# Side-chain substitutions in a minibinder against a bacterial rhodanese domain-containing protein

The starting design is a 63-residue minibinder whose three helices lie against strands, helices and adjoining loops of a bacterial rhodanese domain-containing protein. All structures and binding effects here are predictions drawn from computer-generated interfaces, and none is measured.

Target sequence: MQHNPRFLALVDGIRSRITETDVHQIKRWQDEGRTFHLIDVREESEWAKGHLPGAQYLGRGVIERDIETLFPDPETTLYLYCGGGFRSVLAADNLQQMGYRNVISVDGGFRGWLEAGYPVES

Starting design: QEPPPPLDVAALSDEEFLARRRRVLAYGRANPEAYNYPRFAEMAEAVPQEMLRRQRRARERQQ

Predicted starting complex, target first:
């Protein structure tokens, strides 16, 4: 998937200050039985069509407003994914500005998960 | 294309660390089977943790 150049510039300008992992590491941790907070930051209509197993939904439109209700401890480790690992970089940057210290964006996102042949929930 | 060599990422400068981080992420995305090799898997897990540690140290210095 190729993104529009101004959007790419915005995201790429932030990546040096954002912690990232990828969908393959998430899959490996799930296969090992690890538990962690996996948050789908896409739109609700995308979530309804399928999402990563074990994810909870908290869309980018409300995550800054609502994250403290769900995760009041800023030391809680949070893994954010979106469609391809671009929108989640932006969400992670905002949460870091709010004082969350352990926010990780998942590169590849839902598209990368599907392309790898990994199972989905719906 | 070869996997990035295993390294103690904590010893790298910030510039070297960010470059290593980009290589590890790009390699893992292109080569999902690399996660079956313990040396790569250990480095791929260590990189995000070191990033979080460097960010914490930077914030504490500004406090």
């Amino acid at each position: 998937m190729q993104h529009n150049p101004r959007f790419l510039a915005l995201v790429d300008g932030i990546r040096s200050r954002i912690t990232e992992t990828d969908v393959h590491q998430i899959k490996r941790w799930q296969d090992e039985g690890r538990t962690f907070h996996l948050i789908d930051v896409r739109e609700e209509s995308e979530w309804a069509k399928g999402h990563l197993p074990g994810a909870q939904y908290l869309g980018r439109g409300v995550i800054e407003r609502d994250i403290e209700t769900l995760f009041p401890d800023p030391e809680t480790t949070l893994y954010l994914y979106c469609g391809g690992g671009f929108r989640s970089v932006l969400a992670a940057d905002n949460l870091q500005q709010m004082g969350y210290r352990n926010v990780i964006s998942v590169d590849g996102g839902f598209r990368g998960w599907l392309e790898a042949g990994y199972p989905v929930e719906s | 294309q070869e996997p990035p060599p295993p390294l103690d990422v904590a010893a790298l400068s910030d510039e070297e660390f960010l470059a290593r981080r980009r290589r590890v992420l790009a390699y893992g995305r292109a080569n999902p089977e690399a996660y079956n090799y313990p040396r790569f898997a250990e480095m791929a897990e260590a990189v995000p943790q070191e990033m979080l540690r460097r960010q914490r140290r930077a914030r504490e210095r500004q406090q």

In binder helix 1, Arg21 hydrogen-bonds to the backbone of target Arg15 and Ile18 and forms a salt bridge with Glu20. Binder Leu25 rests on that glutamate, and binder Arg29 pairs with target Asp107. Helix 2 sets Pro32 against target His24, and Tyr35 against target Asp22, His24 and Gln25.

Helix 3 places Ala41 on target Arg28 and Glu45 beside target Trp29 and Arg34. Its Met51, Leu52 and Gln55 gather around target Thr19, while Arg56 pairs with target Glu75. Every substitution below is in the binder.

## 1. Pro48→Lys

The Pro48→Lys mutant comes out far behind the starting design in the prediction. Pro48, in helix 3, only grazes target Thr19, Glu20 and Thr21, and with lysine the binder cannot be placed reliably. A charged side chain may be hard to accommodate against this strand.

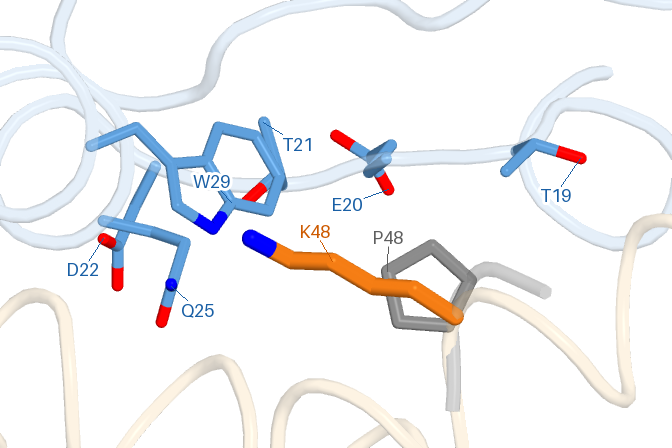
Pro48→Lys laid onto the earlier pose near target Thr19, Glu20, Thr21 and Trp29, with the old side chain gray, the new one orange and target residues blue. Throughout, dashed lines are the polar contacts of just the one model drawn; the discussion ignores those that don't recur across predictions.

## 2. Arg22→Ala, Ala34→Ser and Tyr35→Trp

Together, Arg22→Ala, Ala34→Ser and Tyr35→Trp come out behind the starting design. Binder positions 22 and 34 make no lasting target contact before or after. Trp35 keeps the tyrosine's packing and its backbone hydrogen bond to target Arg28, but loses the hydrogen bond to Asp22. The setback cannot be assigned to any one substitution.

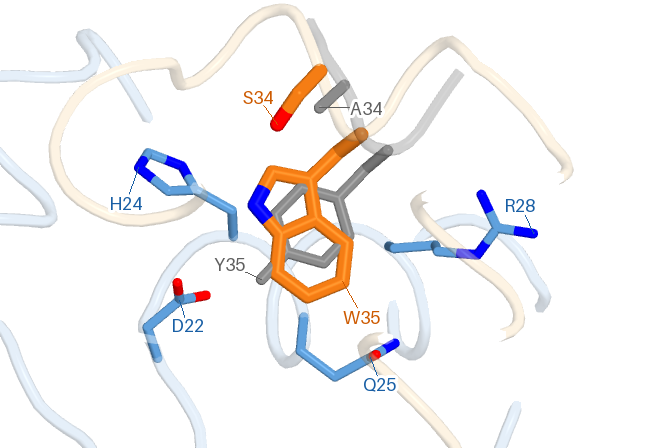
Tyr35→Trp and Ala34→Ser with target Asp22, His24, Gln25 and Arg28.

## 3. Pro48→Met

Pro48→Met comes out far ahead in the prediction and becomes the running best. Where proline only skims the surface, methionine settles against target Thr19, Trp29 and Ile104, and binder Gln55 also gains a hydrogen bond to target Gln96. The flexible, nonpolar side chain probably fills a hydrophobic patch left uncovered by proline, which would also explain why the similarly long but charged lysine fares poorly.

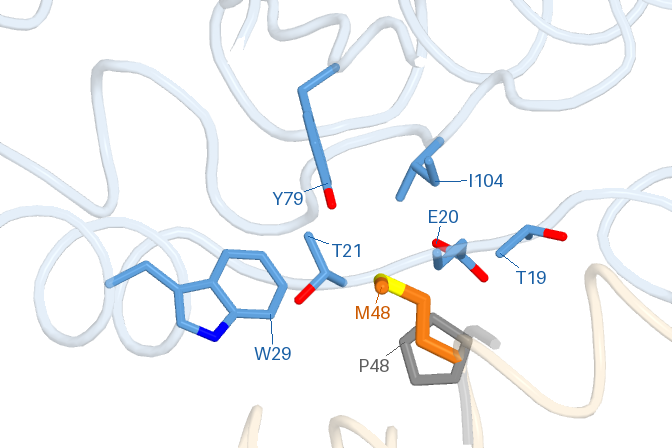
Pro48→Met with target Thr19, Trp29, Tyr79 and Ile104.

## 4. Met51→Trp

With Met51→Trp, the design falls far behind the running best. Met51, a helical turn beyond Met48, lies against target Arg17 and Thr19, whereas the mutant has no dependable modelled arrangement. The rigid indole may be too bulky for a space that methionine can bend into.

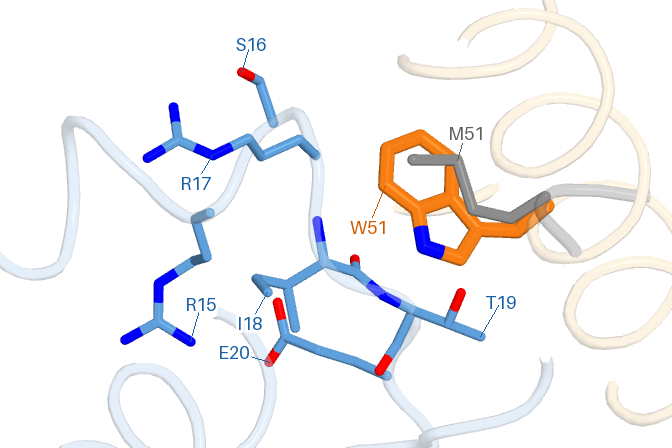
Met51→Trp beside the target segment from Arg15 to Glu20.

## 5. Arg29→Glu

The prediction puts Arg29→Glu far behind the running best. Arg29 ties helix 1 to target Asp107 through a salt bridge, and with glutamate the binder's position becomes uncertain. The reversal plausibly turns attraction into repulsion between carboxylates.

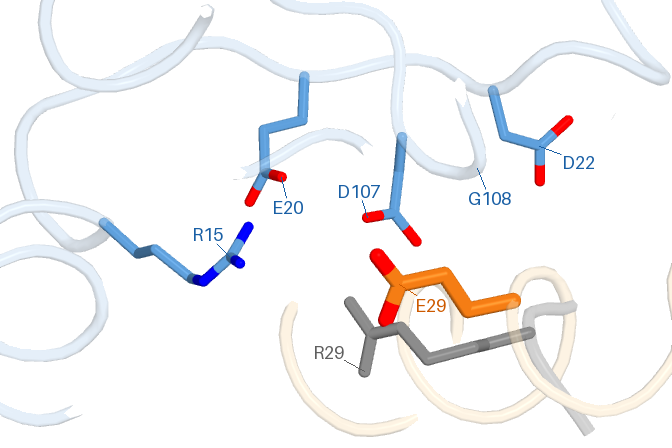
Arg29→Glu laid onto the earlier pose, with target Arg15, Glu20, Asp22 and Asp107.

## 6. Gln55→Ser

Gln55→Ser comes out about level with the running best and is not kept. In helix 3, Gln55 hydrogen-bonds to target Thr19, Gln96 and the backbone of Arg17, while the shorter serine hardly reaches Arg17 and Thr19. Those bonds seem to bring little net benefit, perhaps because water serves the same groups about as well.

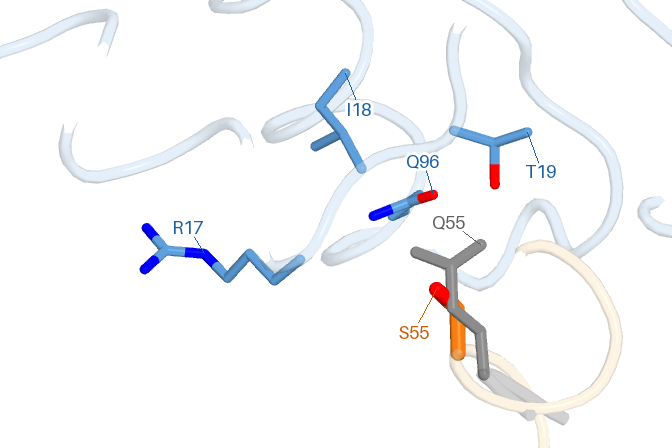
Gln55→Ser with target Arg17, Ile18, Thr19 and Gln96.

## 7. Glu45→Leu

The Glu45→Leu mutant lands far behind in the prediction. In the running best, Glu45 of helix 3 leans on target Trp29, hydrogen-bonds to it and forms a salt bridge with Arg34. No reliable complex emerges with leucine, which could offer packing but neither polar interaction, so the carboxylate probably matters here.

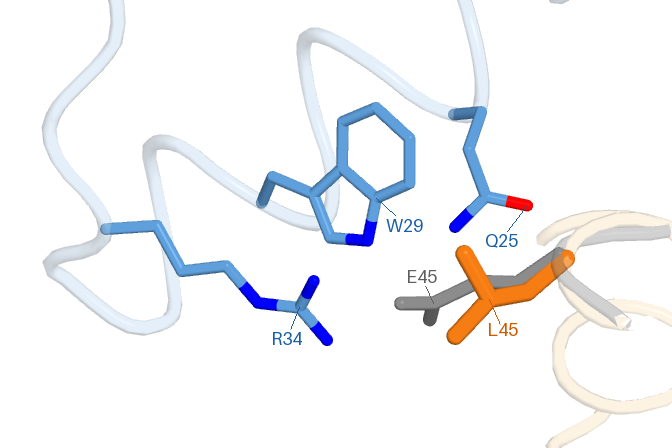
Glu45→Leu laid onto the earlier pose, with target Gln25, Trp29 and Arg34.

## 8. Tyr35→Arg

Tyr35→Arg comes out far behind the running best. Arginine trades the tyrosine's hydrogen bond and packing with target Asp22 for a salt bridge, lies against His24, Gln25 and Arg28, and adds a hydrogen bond to Gln25. These seemingly favorable contacts do not explain the result. One possibility is that this surface prefers an aromatic ring to a flexible, charged chain.

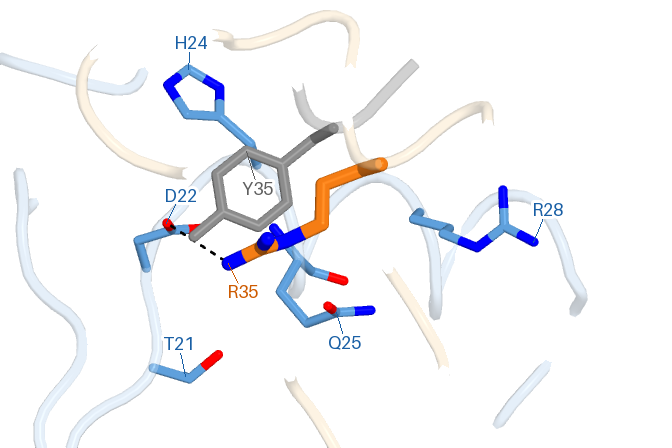
Tyr35→Arg with target Asp22, His24, Gln25 and Arg28.

## 9. Arg21→Pro, Tyr35→Arg and Arg56→Tyr

Combining Arg21→Pro, Tyr35→Arg and Arg56→Tyr leaves the mutant far behind, without a trustworthy placement. It removes the arginines that pair with target Glu20 and Glu75, and proline may also distort helix 1. Since Tyr35→Arg is already very costly alone, the effects of the other two remain unresolved.

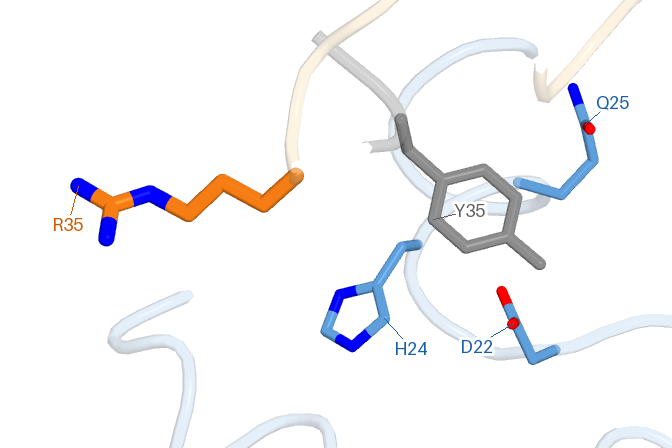
Tyr35→Arg in the combined mutant, laid onto the earlier pose, with target Asp22, His24 and Gln25.

## 10. Gln55→Leu

Gln55→Leu comes out ahead in the prediction and joins Met48 in the running best. Leucine gives up the glutamine's hydrogen bonds and instead nestles against target Arg17 and Ile18. Given that serine loses the same bonds at no apparent cost, nonpolar packing seems more valuable than hydrogen bonding on this target loop.

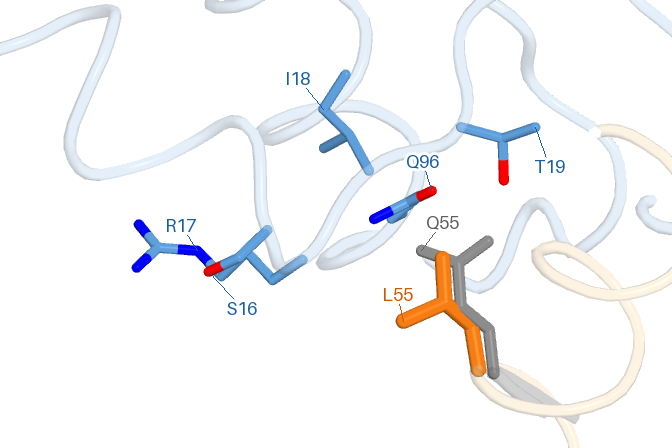
Gln55→Leu with target Arg17, Ile18, Thr19 and Gln96.

## 11. Arg20→Gln, Tyr35→Phe and Tyr37→His

The mutant carrying Arg20→Gln, Tyr35→Phe and Tyr37→His comes out ahead, and all three pass into the running best. Binder position 20 has no persistent target contact either way, and His37, in a loop, now just brushes target Arg28. Phe35 retains the ring's packing and the backbone hydrogen bond but lacks the hydroxyl that bonds to target Asp22.

Elsewhere, binder Met51 gains contact with target Ser16, and binder Arg29 comes close to the like-charged target Arg15. The hydroxyl appears dispensable, although no single substitution can be credited with the gain.

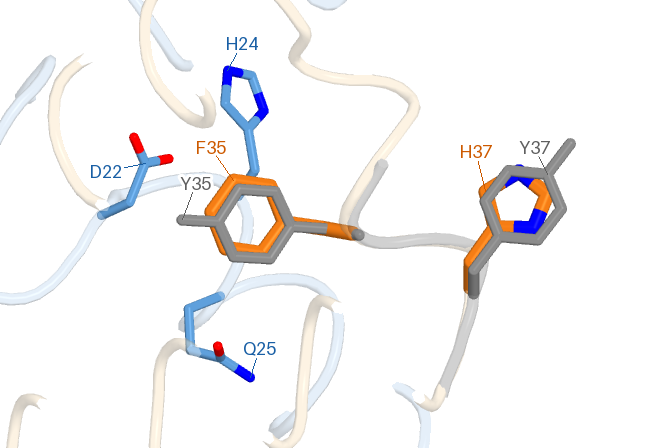
Tyr35→Phe and Tyr37→His with target Asp22, His24 and Gln25.

## 12. Phe35→Tyr, Met48→Pro and Leu55→Gln

Restoring three starting residues through Phe35→Tyr, Met48→Pro and Leu55→Gln puts the design far behind the running best. Hydrogen bonds to target Asp22, Arg17 and Thr19 return, but position 48 no longer covers target Trp29 and Ile104, and the leucine's packing is gone. Binder Met51 and Arg56 also lose their packing against target Ser16 and Arg101, respectively. The earlier single substitutions suggest that positions 48 and 55 account for much of the drop.

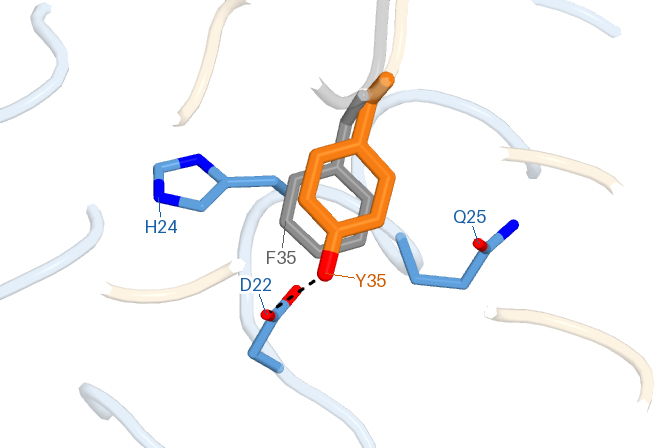
Phe35→Tyr with target Asp22, His24 and Gln25.

## 13. Met51→Ile

In the prediction, Met51→Ile comes out far behind. Methionine in the running best stretches along target Ser16, Arg17, Ile18 and Thr19, while isoleucine reaches only Thr19. Being hydrophobic is apparently not enough, as the shorter, β-branched side chain seems unable to follow the loop.

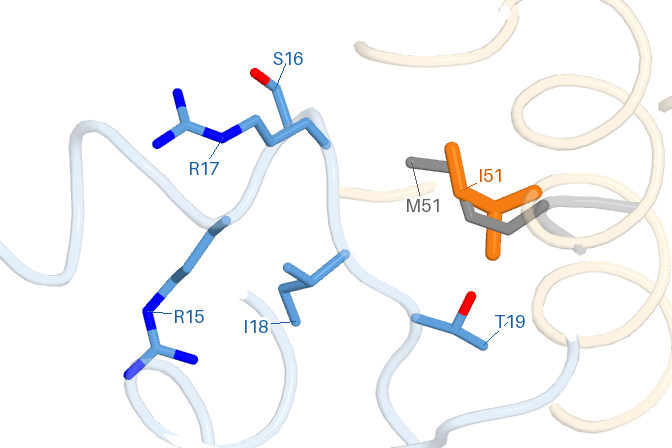
Met51→Ile with target Ser16, Arg17, Ile18 and Thr19.

## 14. Phe35→Arg, Met51→Phe and Leu55→Arg

Phe35→Arg, Met51→Phe and Leu55→Arg together fall far behind the running best, and the complex is too uncertain for new contacts to be read. The mutant replaces the ring beside target His24 and both side chains that lie along Arg17 and Ile18. Arg55 might be repelled by target Arg17, and Phe51 might be too rigid, but their effects cannot be separated from that of Arg35.

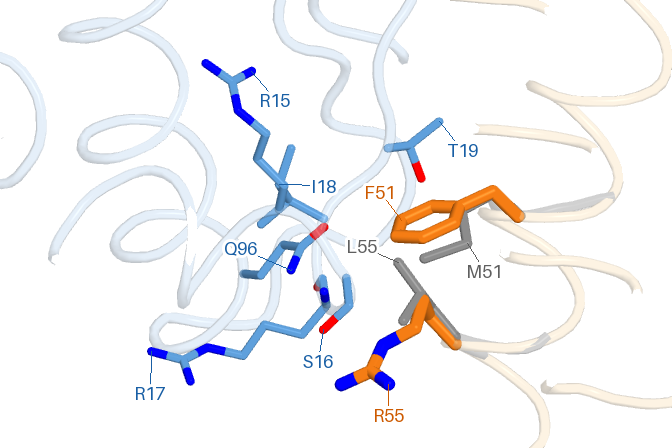
Met51→Phe and Leu55→Arg laid onto the earlier pose, with target Arg15 through Thr19 and Gln96.

## 15. Phe35→Ser

Phe35→Ser comes out behind in the prediction. Serine makes only glancing contact with target His24 and Tyr118 in place of the ring's broad packing. The surroundings adjust: binder Gly28 and Ala34 engage target His24, and binder Phe40 meets target Asp22, while binder Pro32 and Glu45 lose their hold on target His24 and Trp29, respectively. The new contacts apparently fail to make up for the missing ring.

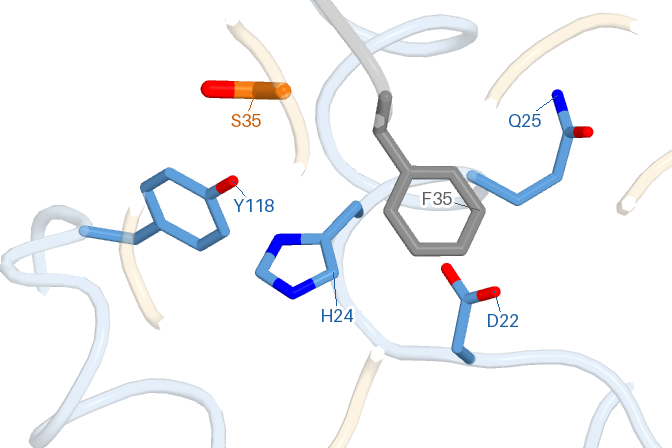
Phe35→Ser with target Asp22, His24, Gln25 and Tyr118.

## 16. Met48→Asp, Met51→Tyr and Leu52→Arg

With Met48→Asp, Met51→Tyr and Leu52→Arg, the mutant ends far behind the running best and has no well-defined position on the target. The original side chains form a nonpolar cluster around target Thr19, with Leu52 also covering target Asn102 and Ile104. Adding charges and a bulky ring probably disrupts this face of helix 3, though each substitution's share is unknown.

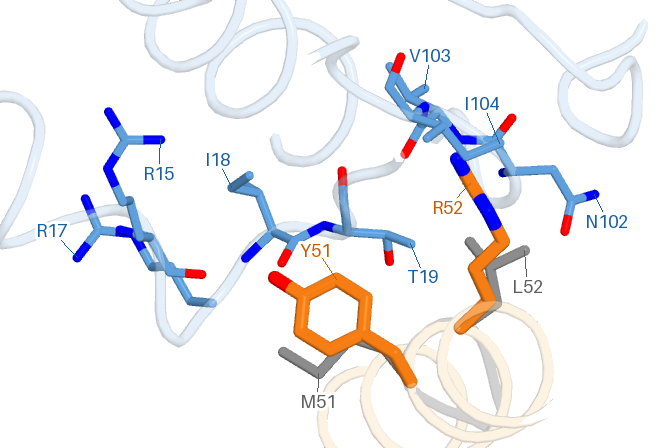
Leu52→Arg and Met51→Tyr laid onto the earlier pose, with target Arg17, Thr19, Asn102 and Ile104.

## 17. Phe35→Trp

Phe35→Trp comes out about even in the prediction, so the running best keeps phenylalanine. Tryptophan likewise rests on target Asp22, His24 and Gln25 and preserves the backbone hydrogen bond to Arg28, although binder Met51 loses touch with target Ser16. The site seems to accept either ring, which cautions against blaming tryptophan alone for the second mutant's result.

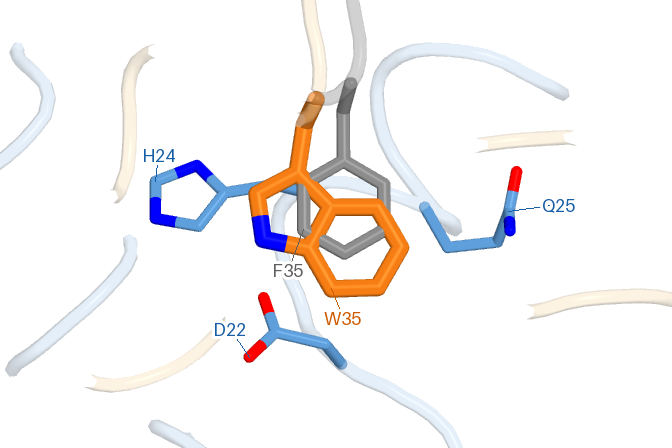
Phe35→Trp with target Asp22, His24 and Gln25.

## The final design and what the target favors

The best design overall is mutant 11, which comes out far ahead of the start in the prediction. It carries Arg20→Gln, Tyr35→Phe, Tyr37→His, Pro48→Met and Gln55→Leu, and its interface is modelled with confidence.

Final design: QEPPPPLDVAALSDEEFLAQRRRVLAYGRANPEAFNHPRFAEMAEAVMQEMLRRLRRARERQQ

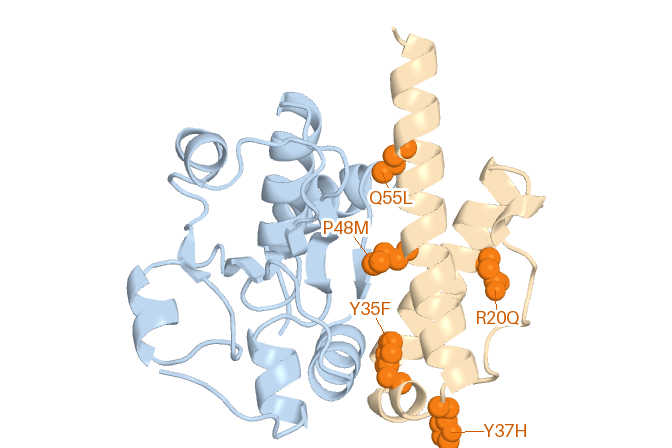
The final complex, with the target pale blue, the binder pale orange and the side chains that differ from the start as orange spheres.

The predictions favor a nonpolar face on binder helix 3. Met48 covers target Thr19, Trp29 and Ile104, with Leu52 alongside it, while Met51 and Leu55 follow the target loop around Arg17 and Ile18. Shape appears especially important at position 51, where methionine does far better than isoleucine or tryptophan. In helix 2, position 35 is best served by an aromatic ring against target Asp22, His24 and Gln25, with phenylalanine and tryptophan about equal.

Around this packing, the predictions favor keeping complementary charges: binder Arg29 opposite target Asp107, and binder Glu45 beside target Arg34 and Trp29. Binder Arg21 and Arg56 also form salt bridges, though neither is tested alone. The changes to avoid are reversing the charge at 29, removing it at 45, placing lysine or proline at 48, and exchanging the ring at 35 for arginine or serine. At positions 35 and 55, added polar contacts are no substitute for well-fitted packing in predicted binding.